# Tuning a nanobody against a response regulator

The starting design is a 126-residue nanobody that lays its third binding loop, CDR3, along a strand of a response regulator from Pleurocapsa sp. PCC 7319. The target sequence may cover just one domain of that protein.

Target: MINSILVVEDNEELQLLYKLVLELAGYQVATVNNEINILDFVEKIRPQLILMDTMMSGINGLQISRKIKENFDNRSLPVLLVSAINGIKDRQLADSKADSIIYKPFNPNDLTSQVKKLISH

Starting nanobody: QVQLVESGGGLVQAGGSLRLSCAVSGRTSDIKQVGWFRQAPGKEREFVATIRWSGGTPLYADSVKGRFTISRDTAKNMVFLQMNSLKIEDTALYYCAVTDMLLLNNVRYVALYDYWGQGTQVTVSS

A model of the two together, with the target as the first chain:
Amino acid sequence: MINSILVVEDNEELQLLYKLVLELAGYQVATVNNEINILDFVEKIRPQLILMDTMMSGINGLQISRKIKENFDNRSLPVLLVSAINGIKDRQLADSKADSIIYKPFNPNDLTSQVKKLISH
Amino acid sequence: QVQLVESGGGLVQAGGSLRLSCAVSGRTSDIKQVGWFRQAPGKEREFVATIRWSGGTPLYADSVKGRFTISRDTAKNMVFLQMNSLKIEDTALYYCAVTDMLLLNNVRYVALYDYWGQGTQVTVSS
Repeated sequence: MINSILVVEDNEELQLLYKLVLELAGYQVATVNNEINILDFVEKIRPQLILMDTMMSGINGLQISRKIKENFDNRSLPVLLVSAINGIKDRQLADSKADSIIYKPFNPNDLTSQVKKLISH
Repeated sequence: QVQLVESGGGLVQAGGSLRLSCAVSGRTSDIKQVGWFRQAPGKEREFVATIRWSGGTPLYADSVKGRFTISRDTAKNMVFLQMNSLKIEDTALYYCAVTDMLLLNNVRYVALYDYWGQGTQVTVSS
């Protein structure tokens, strides 16, 4: 079993930051920006967790999370949302079917701690 | 580092009401989410209600929706569960719990809550 995380983020600097933090914590990290068929990529790599930035240009991370979760094979696949404080209503978060959300700014230990909890349960 | 003490349980007739309280103490600055769970004899601990510590829309188990209300008082570090129209099947040991995560659609997973109280017994008689 591979402890792999898929990071969905179109900002190159943030993408590198998430990858570095998670790799130092011992995870294998695959990254994808907003131009790839994320649903097919999830099926190909079968990650243990998806880190989904909600603030991507041209892509609604909440809708992608919902589409991932609508596939029965992914119902137990944790989706952790990353977002700026404010701007997403509770109903939108519920409709996304995501498991948890972390708001920017956060420190690296908060990110790795929540990833560990979500993967380990 | 975080201690939770439930109170307010007791014996009540079906159709009656009780209000549970949970005093939260210790290192409370990291708490993001609070919830109530219950465990009937011979059953697994089950989700009852949750609310973000900062506020927002509470979530309820289907079996209690419309009858139970979760609330909190962040100034006093208190969590409450108002239970109305109680049924015999509501008989259980009720626990409050907290986590440093903002939970969305996986609120029922016990493993995601970091600290638990010892529970307060609610017994509903006919």

Nothing here is measured: the structures and the effects on binding are all computed. Residues are numbered sequentially along each chain, without an antibody numbering scheme.

CDR3 pairs backbone to backbone with the target between Ala98 and Ile101, where a loop runs into the strand. It also covers the target helix bearing Lys117 and reaches the terminal His121. Off to the side, CDR2 meets target Asp90. Each design below mutates the parent, the best nanobody so far.

## The strand and its neighbors

The first design combines Thr57→Ser, Leu103→Val, Asn105→Trp and Asp114→Glu. In the parent, Thr57 hydrogen-bonds to target Asp90, Leu103 grazes target Asp99 and Ser100, Asn105 bonds to the target backbone at Ala94 and Ala98, and Asp114 forms a salt bridge with target Lys117.

When these mutations are introduced, predicted binding declines sharply. No reliable pose emerges. A bulky tryptophan may fit poorly where a small amide meets backbone, but any of the four could contribute.

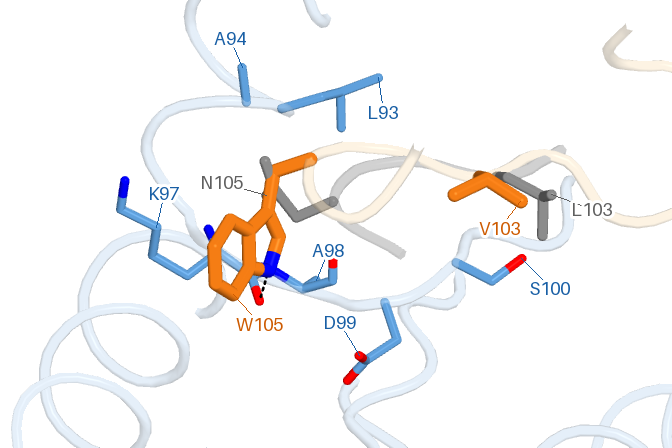
Asn105→Trp and Leu103→Val near target Ala94, Ala98 and Asp99, with old side chains in gray, new ones in orange and target residues in blue. Here and below, any dashes link polar atoms that lie close in one sampled model; the description keeps to bonds found in a majority of the models.

Next come Leu102→Ala, Leu104→Val, Asn106→His and Leu112→Phe. Leu102 rests against target Ile101 and Tyr103, while Leu104 nestles between target Leu93 and residues 98 to 101. Asn106 bonds to target Asp99, and Leu112 leans on target Lys117 and His121.

The predicted outcome is a steep decline, with no trustworthy placement of the nanobody. Shortening two leucines plausibly strips hydrophobic contact from the strand, although their effects cannot be separated from the others.

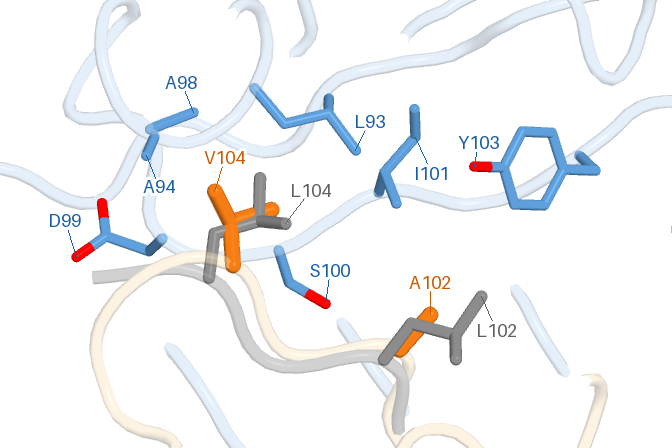
Leu104→Val and Leu102→Ala beside target Leu93, Ile101 and Tyr103.

Another design changes the same two leucines, with Leu102→Val and Leu104→Gly. It adds Thr57→Asn and Asn106→Gln, replacing hydrogen-bond partners of target Asp90 and Asp99, respectively.

This set hurts computed binding and leaves the pose uncertain. Glycine removes a side chain and loosens the backbone, which could matter in a segment that pairs with the target, but it is only one suspect among four.

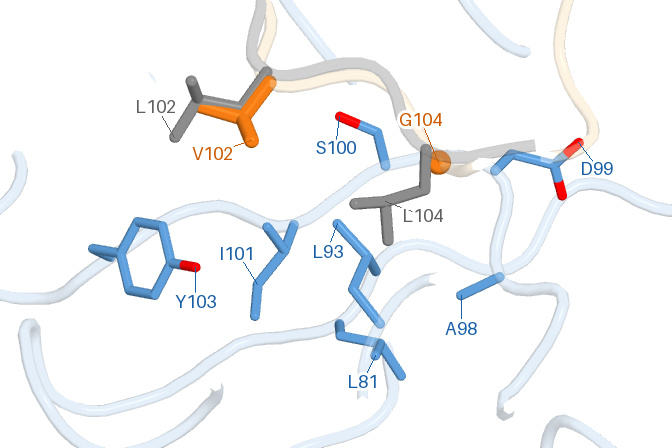
Leu104→Gly and Leu102→Val with target Leu81, Leu93, Ile101 and Tyr103.

## The helix and the chain end

Ala111→Gly removes a methyl group from a residue that only brushes target His121. What it produces is essentially unaltered predicted binding, and the parent stays. Glycine makes the same glancing contact, suggesting that the methyl contributes little in this setting.

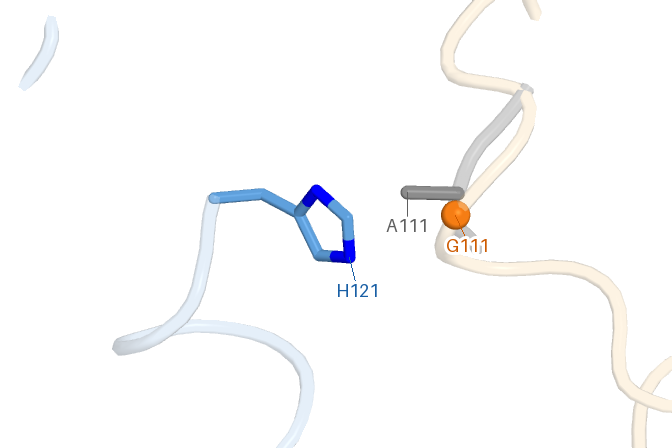
Ala111→Gly next to target His121.

Asp114→Tyr replaces one of the binder's aspartates that pair with target Lys117, the other being Asp100. With this mutation in the parent, modelled binding falls a long way, and no dependable pose remains. The likely reason is that a neutral ring cannot replace a carboxylate facing a positive lysine, though its bulk may also interfere.

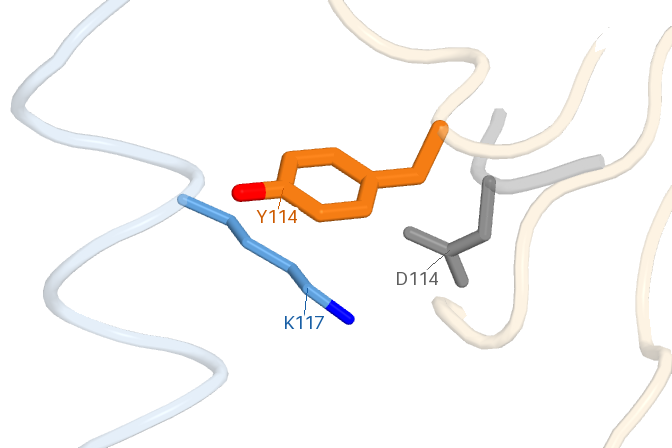
Asp114→Tyr next to target Lys117.

## CDR2 and the loop before the strand

Four mutations arrive together: Gly56→Tyr, Leu104→Val, Asn105→Ile and Asn106→Tyr. Gly56 sits at the fringe of target Asp90, Leu104 contacts target Leu93 and the strand, and the asparagines hydrogen-bond to the target loop around Ala98 and Asp99.

The result is a large predicted loss, and the complex cannot be placed with confidence. Trading small polar amides for larger, greasier groups may disrupt the loop contacts, but the other two changes could matter as much.

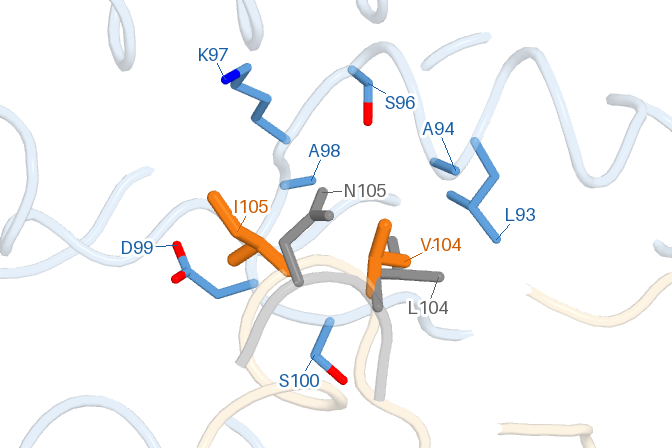
Leu104→Val and Asn105→Ile among target Leu93, Lys97, Ala98 and Asp99.

Thr57→Val swaps a hydroxyl for a methyl in a residue whose backbone bonds to target Asp90. Evaluated alone, it hurts predicted binding. Valine keeps no stable contact with the target. Since the two side chains have nearly the same shape, the hydroxyl may help position this part of CDR2 beside the aspartate.

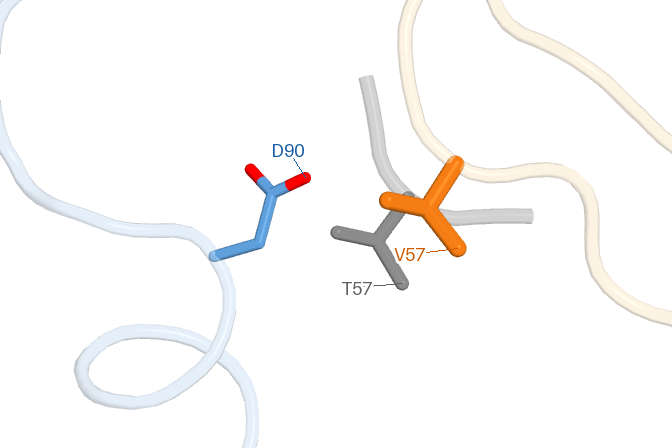
Thr57→Val beside target Asp90.

## Around the terminal histidine

Tyr109→Asn puts a small amide in place of a ring that lies against target His121. What this produces is much tighter predicted binding, and the design becomes the parent.

Asn109 hydrogen-bonds to the backbone of target His121. Elsewhere, binder Asn105 gains a backbone bond with target Asp99, and binder Asn106 gains a bond to target Ser100. The binder also gives up Arg52's salt bridge to target Asp90, Leu102's bond to target Ser100 and Asn105's bond to target Ala94. A short polar group apparently suits the chain end better than a ring, and may let CDR3 settle differently.

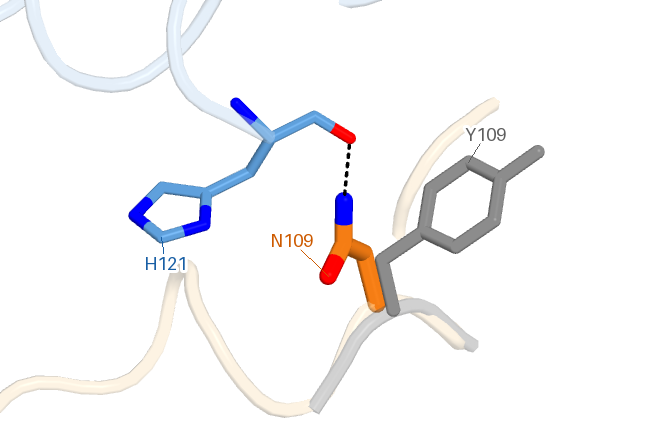
Tyr109→Asn beside target His121.

The next design carries Gly55→Ser, Met101→Glu, Asn105→Gly and Ala111→Gly. Gly55 has no lasting target contact, whereas Met101 lies across target Gln114, Lys117 and Leu118. Asn105 pairs with the backbone of target Ala98 and Asp99, and Ala111 now rests on target His121.

When these enter the parent, computed binding drops heavily and no convincing pose is found. A charge beside target Leu118 could be costly, as could extra flexibility at binder position 105. Neither is tested alone.

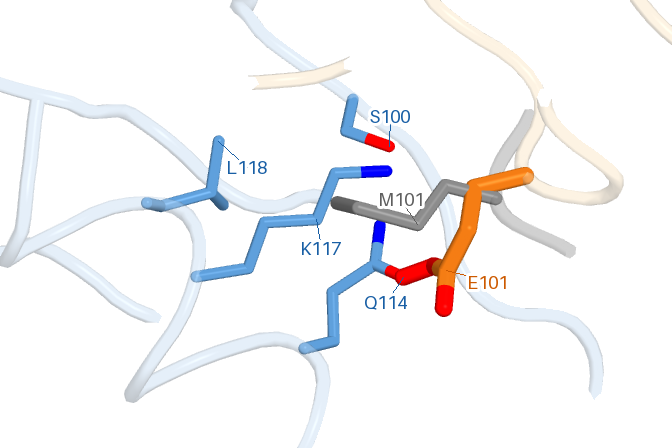
Met101→Glu with target Gln114, Lys117 and Leu118.

## Along the paired backbones

Leu102→Ile moves a side-chain branch closer to the backbone, in a residue that pairs with target Ile101 and touches target Tyr103. The predicted outcome is an improvement, and the mutation is carried forward.

Isoleucine keeps the same contacts, while CDR2 engages target Asp90 through Arg52's salt bridge and Thr57's backbone. Beta-branched residues favor extended conformations, so isoleucine may steady the pairing without sacrificing hydrophobic bulk. The valine tried earlier is also beta-branched, but it is smaller and comes with other mutations.

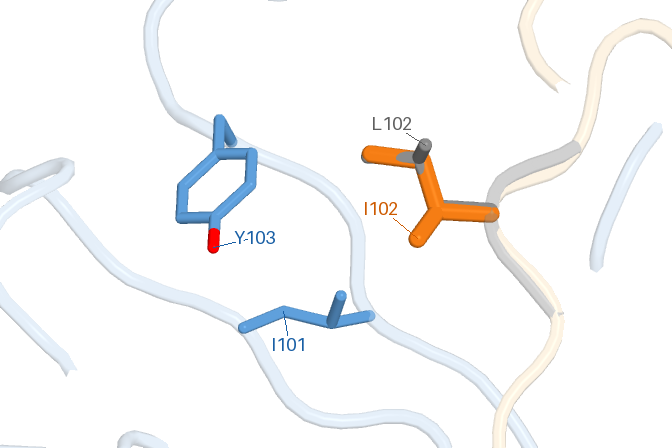
Leu102→Ile against target Ile101 and Tyr103.

Asn105→Gln lengthens a side chain by one carbon. In this parent, the asparagine's amide bonds to the backbone of target Lys97, and its own backbone pairs with target Ala98 and Asp99. The change hurts modelled binding.

Glutamine touches all three target residues but retains only the backbone bond to Asp99. Target Ser100 loses its bond to binder Asn106 and gains one to binder Ile102. The longer amide probably overshoots the geometry this loop offers.

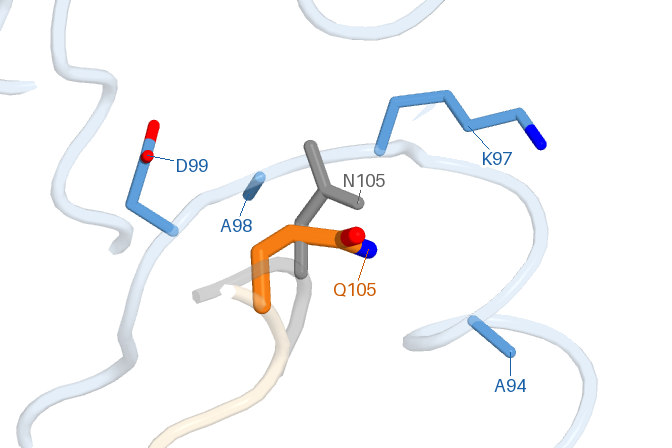
Asn105→Gln beside target Lys97, Ala98 and Asp99.

Ile31→Val, Pro58→Ala, Asn106→Ser and Ala111→Gly span all three binding loops. Ile31 and Pro58 make no persistent contact with the target, Asn106 bonds to target Asp99 and Ser100, and Ala111 sits against target His121. Together they produce tighter predicted binding, and all four pass into the new parent.

Val31 and Ala58 remain off the interface. Ser106 keeps the bond to the backbone of target Asp99 but not the one to Ser100, and Gly111 only skims target His121. Binder Leu112 shifts from target His121 to Leu118, and binder Ile102 gains a backbone bond to target Ser100. Backbone bonds from binder Thr57 to target Asp90 and from binder Asn105 to target Asp99 disappear. The new leucine-to-leucine contact may help, but no single mutation can take the credit.

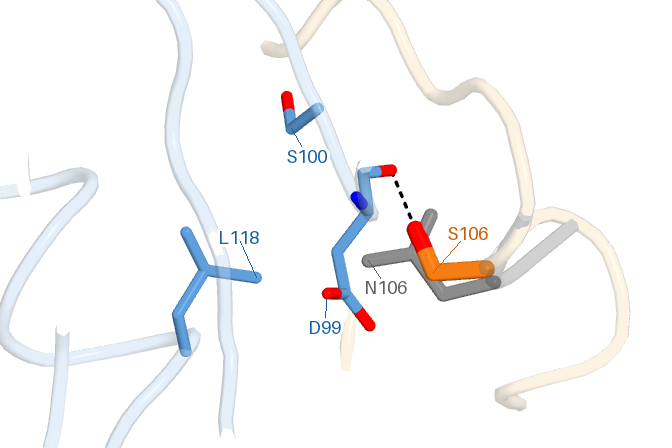
Asn106→Ser with target Asp99, Ser100 and Leu118.

## Across the helix and strand

Asp100→Met, Ile102→Trp, Leu103→Ser and Asp114→Glu alter both salt-bridge partners of target Lys117, the isoleucine against target Ile101 and Tyr103, and a leucine that grazes target Asp99 and Ser100.

Once they are introduced, expected binding declines steeply, with no credible pose to inspect. Losing a negative charge and crowding the strand with tryptophan are both plausible causes.

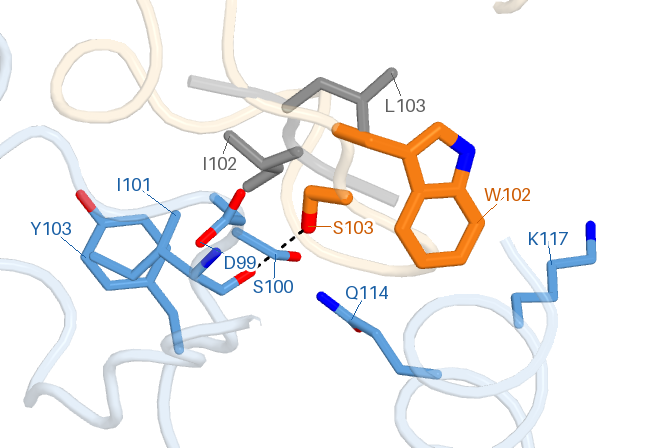
Ile102→Trp and Leu103→Ser near target Ser100, Ile101 and Tyr103.

Leu112→Asp places a charge where leucine lies against target Lys117 and Leu118. The computed outcome is a large decline.

Aspartate contacts and hydrogen-bonds to target His121, forming no salt bridge with the nearby lysine. Binder Asn105 gains bonds to the target backbone at Ala94 and Ala98, while binder Ser106 loses its bond to target Asp99. The new polar contacts apparently cannot repay the loss of hydrophobic cover on the helix.

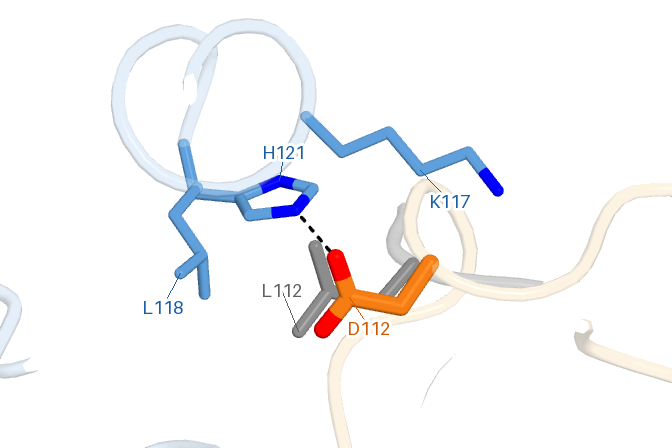
Leu112→Asp with target Lys117, Leu118 and His121.

Leu104→His changes the side chain tucked among target Leu93, Ala98, Asp99, Ser100 and Ile101. On its own, it badly hurts predicted binding.

Histidine preserves the backbone bond with target Asp99 but otherwise rests only on target Leu93 and Ala94. A flat, polar ring seems unable to fill the space as leucine does. The earlier losses in designs with valine or glycine here fit that reading.

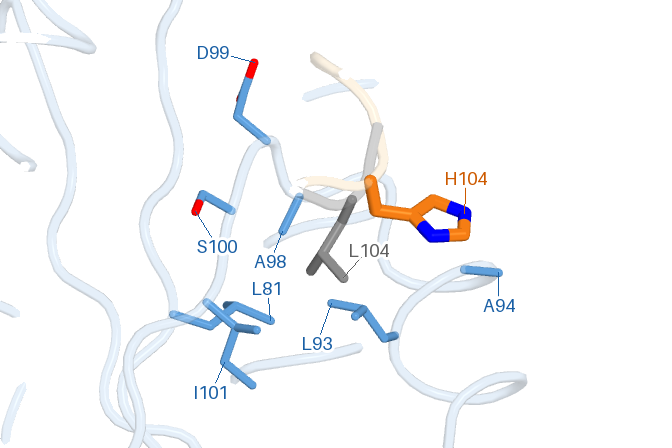
Leu104→His among target Leu93, Ala94, Asp99 and Ile101.

Leu103→Ile reshapes a residue that makes only light contact with target Asp99 and Ser100. What it produces is weaker predicted binding, so the parent stands. Isoleucine touches the same residues just as lightly, and binder Asn105 gains a bond to the backbone of target Ala98. These contacts do not explain the decline.

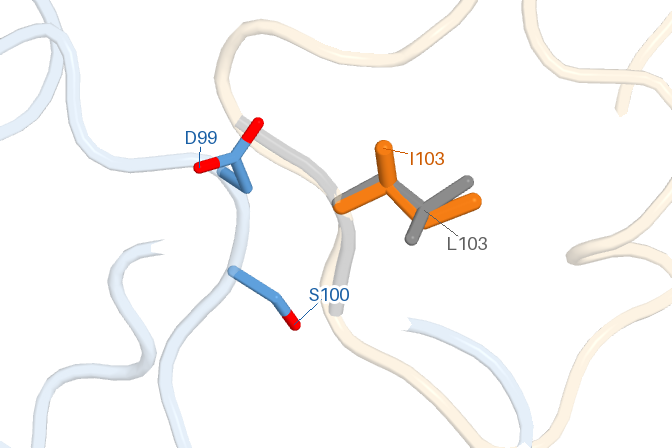
Leu103→Ile beside target Asp99 and Ser100.

## The whole interface

The best design carries Ile31→Val, Pro58→Ala, Leu102→Ile, Asn106→Ser, Tyr109→Asn and Ala111→Gly. It is predicted to bind far better than the starting nanobody, and its interface is modelled with confidence.

Final nanobody: QVQLVESGGGLVQAGGSLRLSCAVSGRTSDVKQVGWFRQAPGKEREFVATIRWSGGTALYADSVKGRFTISRDTAKNMVFLQMNSLKIEDTALYYCAVTDMILLNSVRNVGLYDYWGQGTQVTVSS

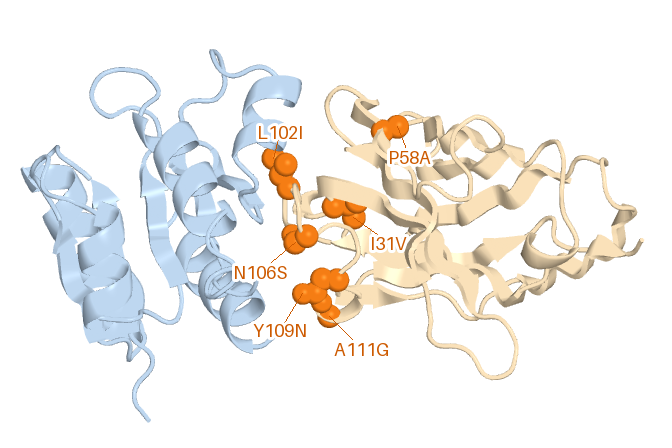
The final complex, with the target in pale blue, the nanobody in pale orange and side chains that differ from the start as orange spheres.

The predictions favor a binder that pairs its backbone with the target's strand and surrounds that pairing with aliphatic side chains. On the nanobody, that means isoleucine at 102 against target Ile101 and Tyr103, leucine at 104 beside target Leu93, and Met101 and Leu112 over target Lys117 and Leu118.

Around this core, they favor short polar groups: binder Asn105 and Ser106 along the target loop, Asn109 at the target's chain end, and Thr57 beside target Asp90. The best design also matches charges, with binder Asp100 and Asp114 facing target Lys117 and binder Arg52 facing target Asp90.

The changes to avoid in the binder, by these predictions, are a charge at 112, a polar ring at 104, a neutral ring at 114, a longer amide at 105 and loss of the hydroxyl at 57. Even conservative swaps need judging site by site, since the move from leucine to isoleucine is favored at 102 and disfavored next door at 103.